A binder at this site had to fit a mostly helical surface crowded with acidic, basic and polar side chains, with little exposed hydrocarbon to hold on to. Covering such groups strips away their water, a cost that hydrogen bonds and ion pairs have to repay. The target was an antibiotic biosynthesis monooxygenase from a Chloroflexota bacterium, and the binder was a 116-residue nanobody.

Target sequence: MKSSVAEGLYMAEHASIVRLTRFQPASGKRDELIRRLVDGAEGIRELEGCFGAQICTVRENPDVIVAISRWASQAAVDNFLRTTEAQRAEVAKLTATPPSVEHLISAT

Starting nanobody: EVQLVESGGGQVETGGSLRLSCQASGSVFSIFAMAWFRQRPGKEREFVATIYRARGSTTYGSSVKGRFTISRDNAKSTVYLQMNSLKPEDTAVYYCYAMGRTGSSWGQGTQVTVSS

The two are predicted to dock like this:
Amino acid sequence: MKSSVAEGLYMAEHASIVRLTRFQPASGKRDELIRRLVDGAEGIRELEGCFGAQICTVRENPDVIVAISRWASQAAVDNFLRTTEAQRAEVAKLTATPPSVEHLISAT
Amino acid sequence: EVQLVESGGGQVETGGSLRLSCQASGSVFSIFAMAWFRQRPGKEREFVATIYRARGSTTYGSSVKGRFTISRDNAKSTVYLQMNSLKPEDTAVYYCYAMGRTGSSWGQGTQVTVSS
């Protein structure tokens, strides 16, 4: 439903940026990595400008964990990065390779 | 902004216990998680424990799991680290860390020394 009022509410909730991060756990660290990411996502959902955060496994490649988060703006992403810097550095130590990050912009 | 003050550090024998405290002041209602990190001599700062506001869930570093417990007292805006079965390798400066909606803060640290 896309009335003018609903359109305003929809635009306010519509994420401008989806941040996608892929993790490859270091040997023996998969369960700890998932636990840390899931707990982190709980906190991330409270950040200003966050519309959601989800931690996923990849069915076709079970060694890969994906974190997906949805953001109102680049400013919200920048605040997330600043606020969580120490925690993200610790999470990276649980990975075999540096996590890969993509920022996705809505095609519509 | 949030200010953090740690206390409770000191010297203790191997096998002993200490309880660290971290009191937050300022914009404390914005805090969604608090954590402890430590820096052992000659090493990089490492994660010890986190507690999250939403569900009170906790996460521990592998070297302290089972021996250390993080807890909170919301009325005092204070987080605690109960450290049991201490070992010489737990000797470090322990730092409190707060994650808030608009930024993060570090305390100045408190020294813990575990003697043999």

All structures, and all judgments of whether an edit strengthened, weakened or preserved binding, were computed rather than measured. Numbering ran sequentially along each chain and followed no antibody scheme.

In the starting model, the binder's CDR2 lay along target residues R36 to E46, with F32 of CDR1 beside it. CDR3 met target T83 and Q87, while framework residues F37 and F47 rested on target A86 and E90. Each round began from the best design so far, called the parent.

Round 1 made T59K, and predicted binding fell sharply. Binder T59, in CDR2, had rested against target R36, whereas the lysine variant could not be placed with confidence. Setting a long, positive side chain beside an arginine probably brought repulsion, crowding or both.

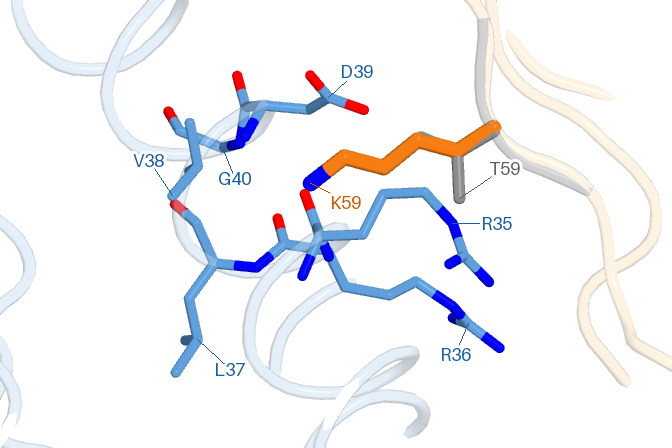
T59K is laid onto the parent's pose near target R35, R36 and D39, with the old side chain gray, the new one orange and target residues blue. Throughout, dashed lines are the polar contacts of just the one model drawn; the discussion ignores those that don't recur across predictions.

In round 2, the modelled R55G variant bound less favorably than the parent. Binder R55, in CDR2, had lain against target E42 and formed a salt bridge with it. The variant gave no reliable pose, plausibly because glycine removed both the charge and the contact surface while loosening the loop.

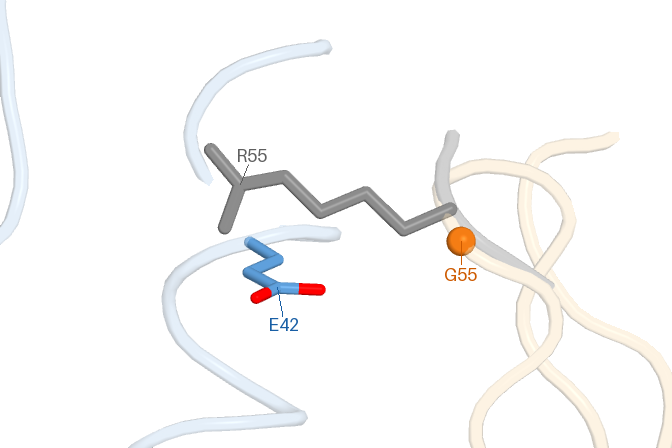
The R55G edit is shown beside target E42.

The predicted effect of G103T in round 3 was reduced engagement of the target. Binder G103, in CDR3, had only grazed target N79 and T83, and the threonine variant had no dependable placement. A side chain branched at the beta carbon may have suited this part of the loop poorly.

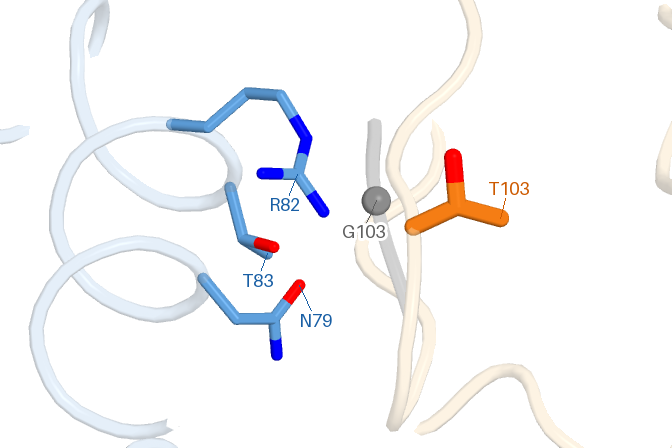
The G103T edit is shown with target N79, R82 and T83.

Round 4's M99N variant was predicted to be a much weaker binder than the parent. M99 of CDR3 had packed against target T83 and Q87, and no convincing complex emerged with asparagine. The shorter, more polar side chain probably could not replace the flexible nonpolar surface of methionine.

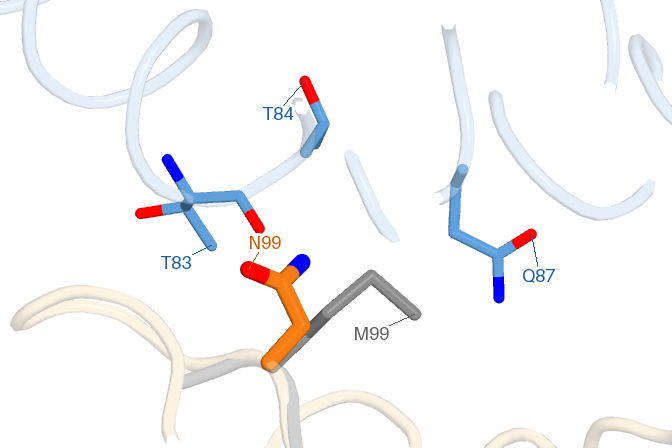
M99N is overlaid on the parent's pose beside target T83, T84 and Q87.

For T59S in round 5, the computed outcome was a wash. Serine kept the contact that threonine had made with target R36, so the methyl group appeared dispensable. Together with the lysine result, this suggested a preference for a small, neutral residue. The parent kept T59.

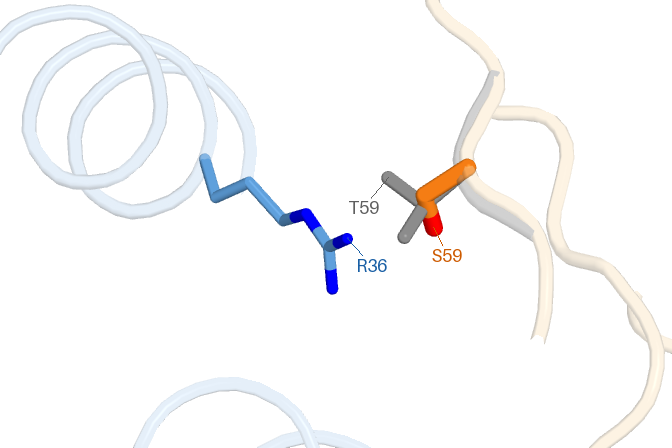
T59S is shown near target R36, with the parent laid onto the variant's pose.

With R55K in round 6, the complex was expected to form about as readily as before. Lysine preserved the salt bridge to target E42, though not arginine's additional packing. Read alongside the glycine result, this pointed to positive charge as the useful feature. R55 stayed in place.

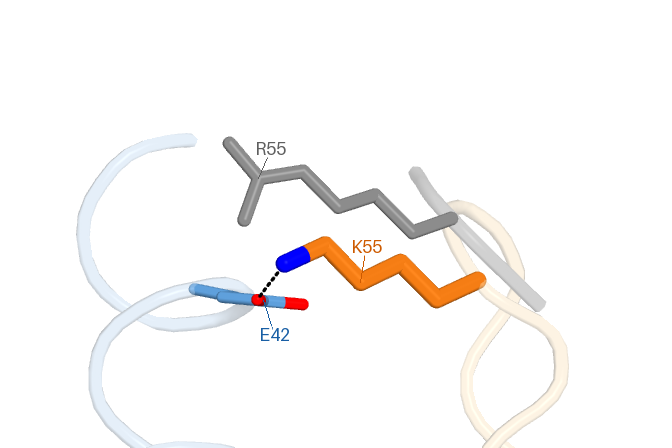
The R55K edit is shown next to target E42.

Round 7 made Y52N, and predicted binding dropped steeply. Binder Y52, in CDR2, had lain over target D39 and G40, while the variant could not be positioned reliably. Glycine leaves the face of a helix open to a broad ring, and asparagine was probably too small to cover it.

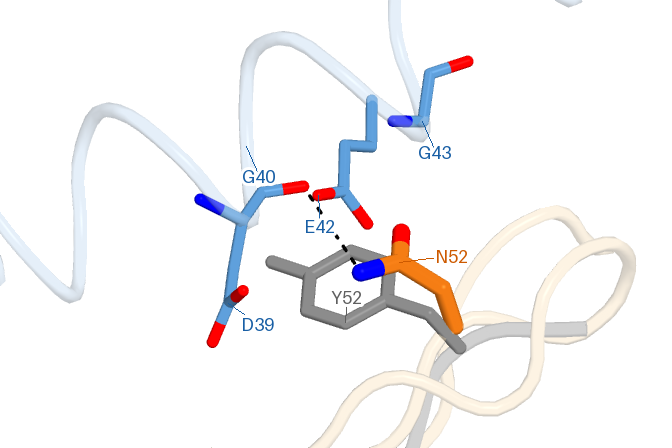
The Y52N edit is shown with target D39, G40, E42 and G43.

In round 8, the modelled R101Q variant bound far more favorably than the parent. R101 of CDR3 had only brushed target E46, L47, E48 and N79. Glutamine hydrogen-bonded to the backbone of E46 and E48, packed against L47, and bonded to N79 through its own backbone. Binder G100 also gained a backbone hydrogen bond to target T83, while binder S57 lost its bond to target D39.

Despite the nearby acids, a neutral amide of the right reach apparently fitted better than a positive charge, because its partners were main-chain groups. R101Q was carried forward.

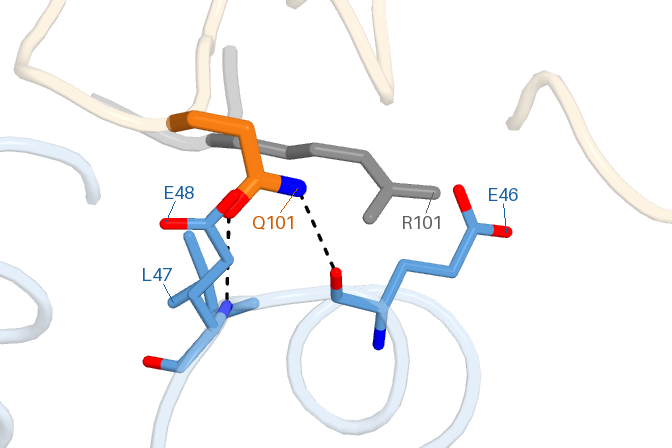
The R101Q edit is shown with target E46, L47 and E48.

Round 9 combined Y52N with G100Y, and the predicted effect was greatly reduced engagement. In this parent, binder Y52 had covered target D39 and G43, and the backbone of binder G100 had bonded to target T83. The variant yielded no trustworthy pose. Y52N had already been damaging alone, so the effect of G100Y remained unknown.

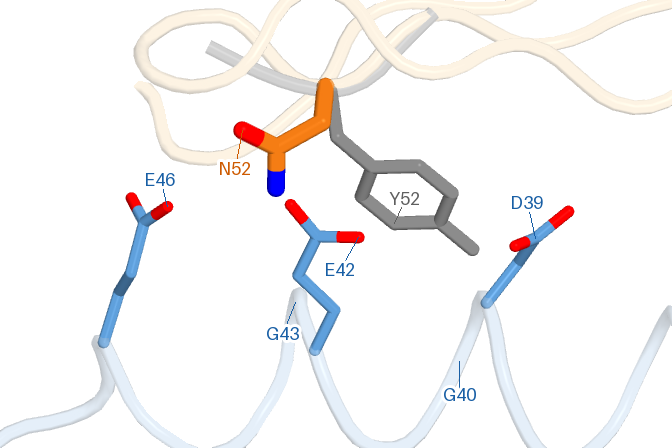
Y52N is overlaid on the parent's pose near target D39, G40, G43 and E46.

The R55Y and M99H variant of round 10 was predicted to be a far weaker binder than the parent. Binder R55 had paired with target E42, and binder M99 had touched target T83, T84 and Q87. Neither replacement could be placed confidently. Losing the charge and swapping a pliable chain for a polar ring were both plausible costs, which this round could not separate.

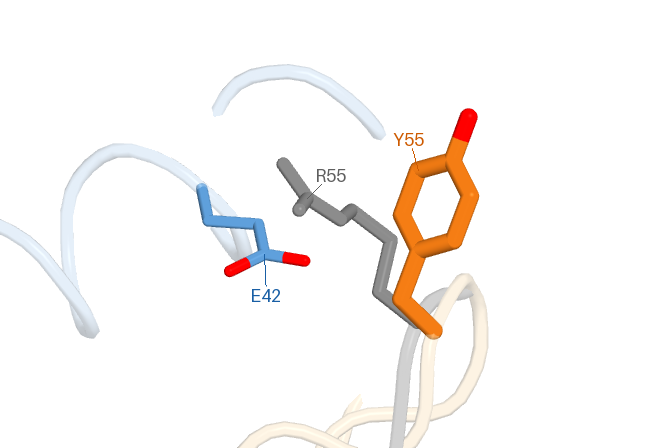
R55Y is overlaid on the parent's pose beside target E42.

For S104A in round 11, the computed outcome was essentially a tie. Alanine at this CDR3 position sat against target T83 as serine had, suggesting that the hydroxyl added little. The backbone bond from binder G100 to T83 disappeared without an evident net penalty. The edit was not adopted in this round.

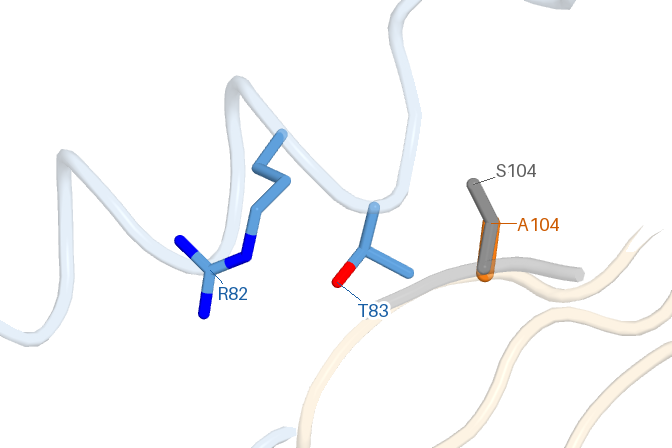
The S104A edit is shown with target R82 and T83.

With S57R in round 12, the complex was expected to form about as readily as the parent's. S57 of CDR2 had hydrogen-bonded to target E42. Arginine packed against E42 and made salt bridges to both it and target D39, while binder R53 picked up a bridge to target E46. The contacts alone did not explain the tie, though exposed ion pairs often do little more than repay the cost of shedding water. S57 was retained.

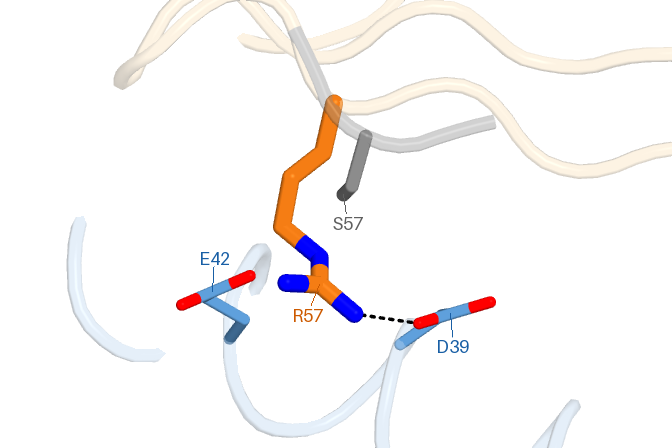
The S57R edit is shown with target D39 and E42.

Round 13 made Y52F and G103P together, and predicted binding went down sharply. Binder Y52 had rested on target D39 and G43, and binder G103 had made a backbone hydrogen bond to target T83. No reliable complex was found for the variant. Phenylalanine removed a hydroxyl, and proline removed a backbone NH and constrained the loop, but neither could be blamed individually.

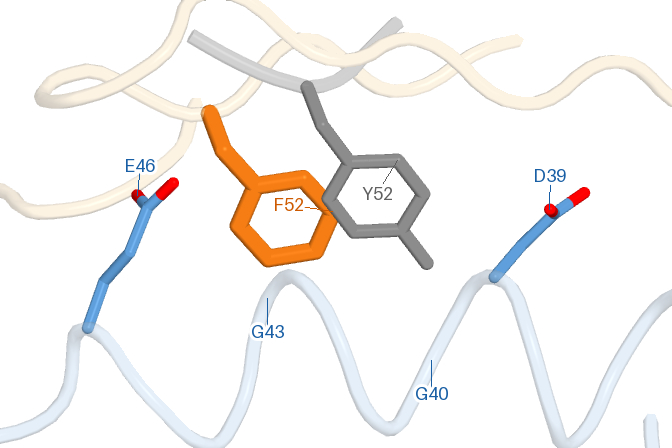
The Y52F edit is shown with target D39, G40, G43 and E46.

In round 14, the modelled G103S variant bound more favorably than the parent. Serine kept glycine's backbone bond to target T83. Next door, binder T102 gained packing against target N79 and a backbone bond to target R82, while binder Q101 lost its bond to N79.

A small, unbranched side chain may have steadied the loop in a way that threonine could not, although threonine had been tried before R101Q was present. G103S joined the parent.

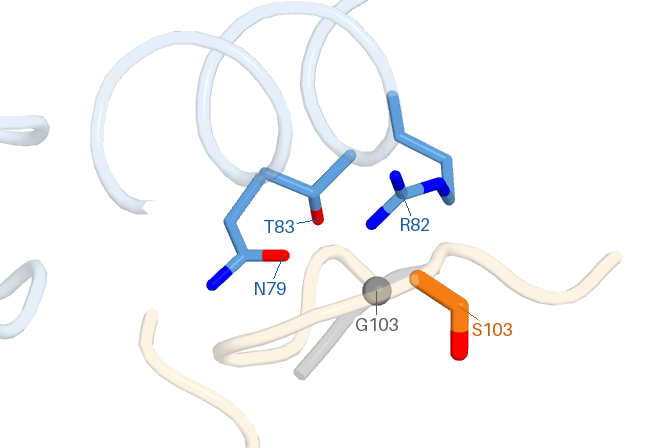
The G103S edit is shown with target N79, R82 and T83.

Round 15 paired Y97L with S104A, and the predicted effect was improved engagement. Y97 of CDR3 had hydrogen-bonded to the backbone of target T83 and leaned on target A86, whereas leucine scarcely reached A86. Binder A104 kept serine's contact with T83. Elsewhere, binder F37 gained packing against target Q87, and binder S57 gained a hydrogen bond to target E42.

Removing the bulky ring may have let neighboring residues settle closer. S104A had been neutral in an earlier parent, but Y97L was never tried alone, so the gain belonged to the pair. Both edits were carried forward.

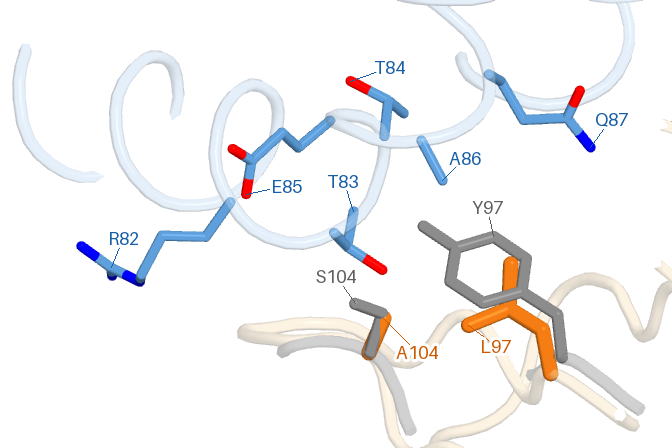
The Y97L and S104A edits are shown along target residues R82 to Q87.

Round 16's Q101V variant was predicted to be a much weaker binder than the parent. Binder Q101 had bonded to the backbone of target E46 and E48 and lain against target L47. The valine variant had no credible pose, probably because its short, nonpolar side chain could supply neither hydrogen bond.

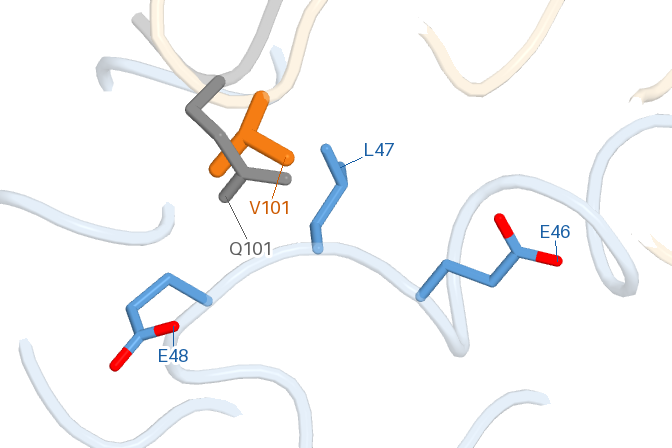
The Q101V edit is shown with target E46, L47 and E48.

For T102N in round 17, the computed outcome was a loss. Asparagine kept the backbone bond to target R82 but exchanged threonine's packing against target N79 for a hydrogen bond to it. That bond, competing with water, may have been worth less than the close fit it replaced.

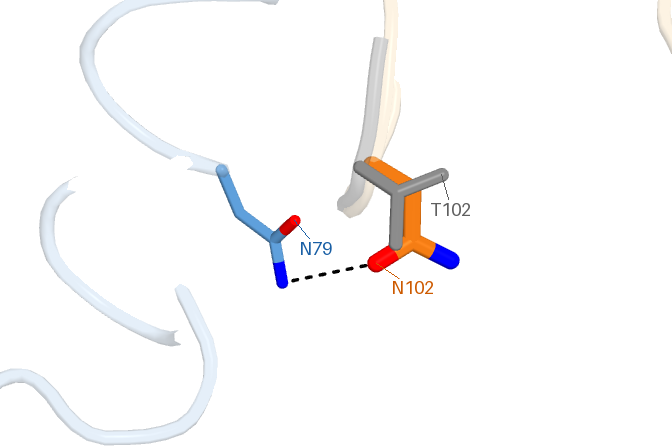
The T102N edit is shown beside target N79.

With Q101Y in round 18, the complex was expected to form far less readily. Glutamine had fitted against target L47 while bonding to the flanking backbone, and the tyrosine variant could not be placed with any certainty. Its rigid ring probably could not put a polar group where the amide had been. Arginine, valine and tyrosine had thus all fared much worse than glutamine here.

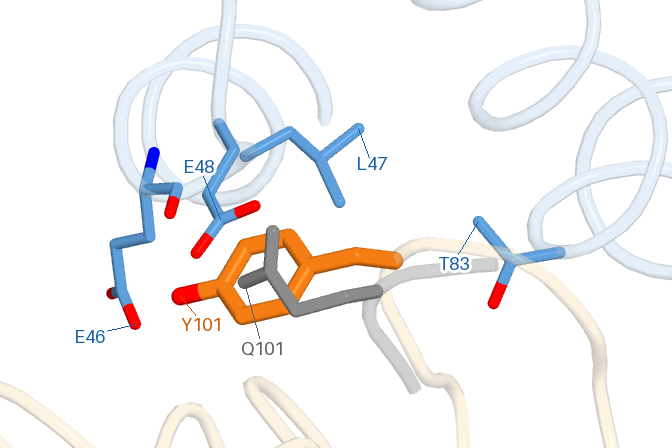
Q101Y is overlaid on the parent's pose near target E46, L47, E48 and T83.

The best design overall came from round 15 and carried Y97L, R101Q, G103S and S104A, all in CDR3. It was predicted to bind far better than the starting nanobody, although confidence in its modelled interface was only moderate.

Final nanobody: EVQLVESGGGQVETGGSLRLSCQASGSVFSIFAMAWFRQRPGKEREFVATIYRARGSTTYGSSVKGRFTISRDNAKSTVYLQMNSLKPEDTAVYYCLAMGQTSASWGQGTQVTVSS

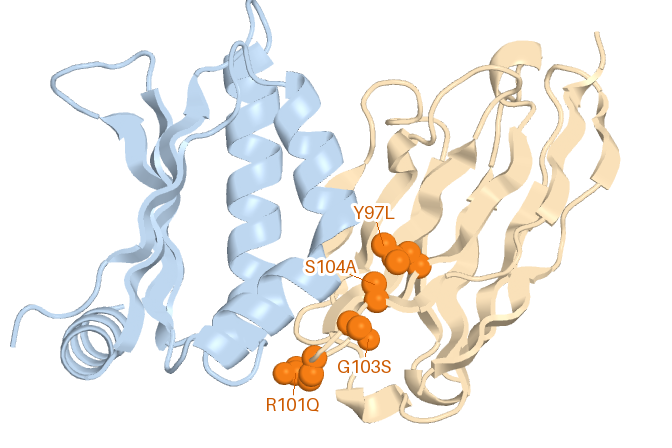
The final complex is shown with the target pale blue, the binder pale orange and the side chains that differ from the start as orange spheres.

Above all, the predictions favored glutamine at binder position 101, where its amide reached the backbone of target E46 and E48. Around it they favored a CDR3 lying close along target N79 to Q87, with methionine at 99 for packing, threonine at 102 and serine at 103. Backbone hydrogen bonds from binder G100, T102 and S103 tied this stretch to target R82 and T83. Leucine at 97 and alanine at 104 were favored as a pair.

In CDR2, the predictions favored tyrosine at 52 over target D39 and G43, arginine or lysine at 55 facing target E42, and threonine or serine at 59. Binder F32, F37, F47 and W106 supplied further aromatic packing in the model, but were never varied.

The edits to avoid, by these predictions, were those that replaced the binder's amide at 101, shrank 52 or 99 to asparagine, or stripped the side chain from 55, along with lysine at 59, asparagine at 102 and threonine at 103. Extra salt bridges from position 57 brought no predicted gain. For all its surface charge, this target appeared to reward close fit and well-placed bonds involving the backbone more than additional ion pairs.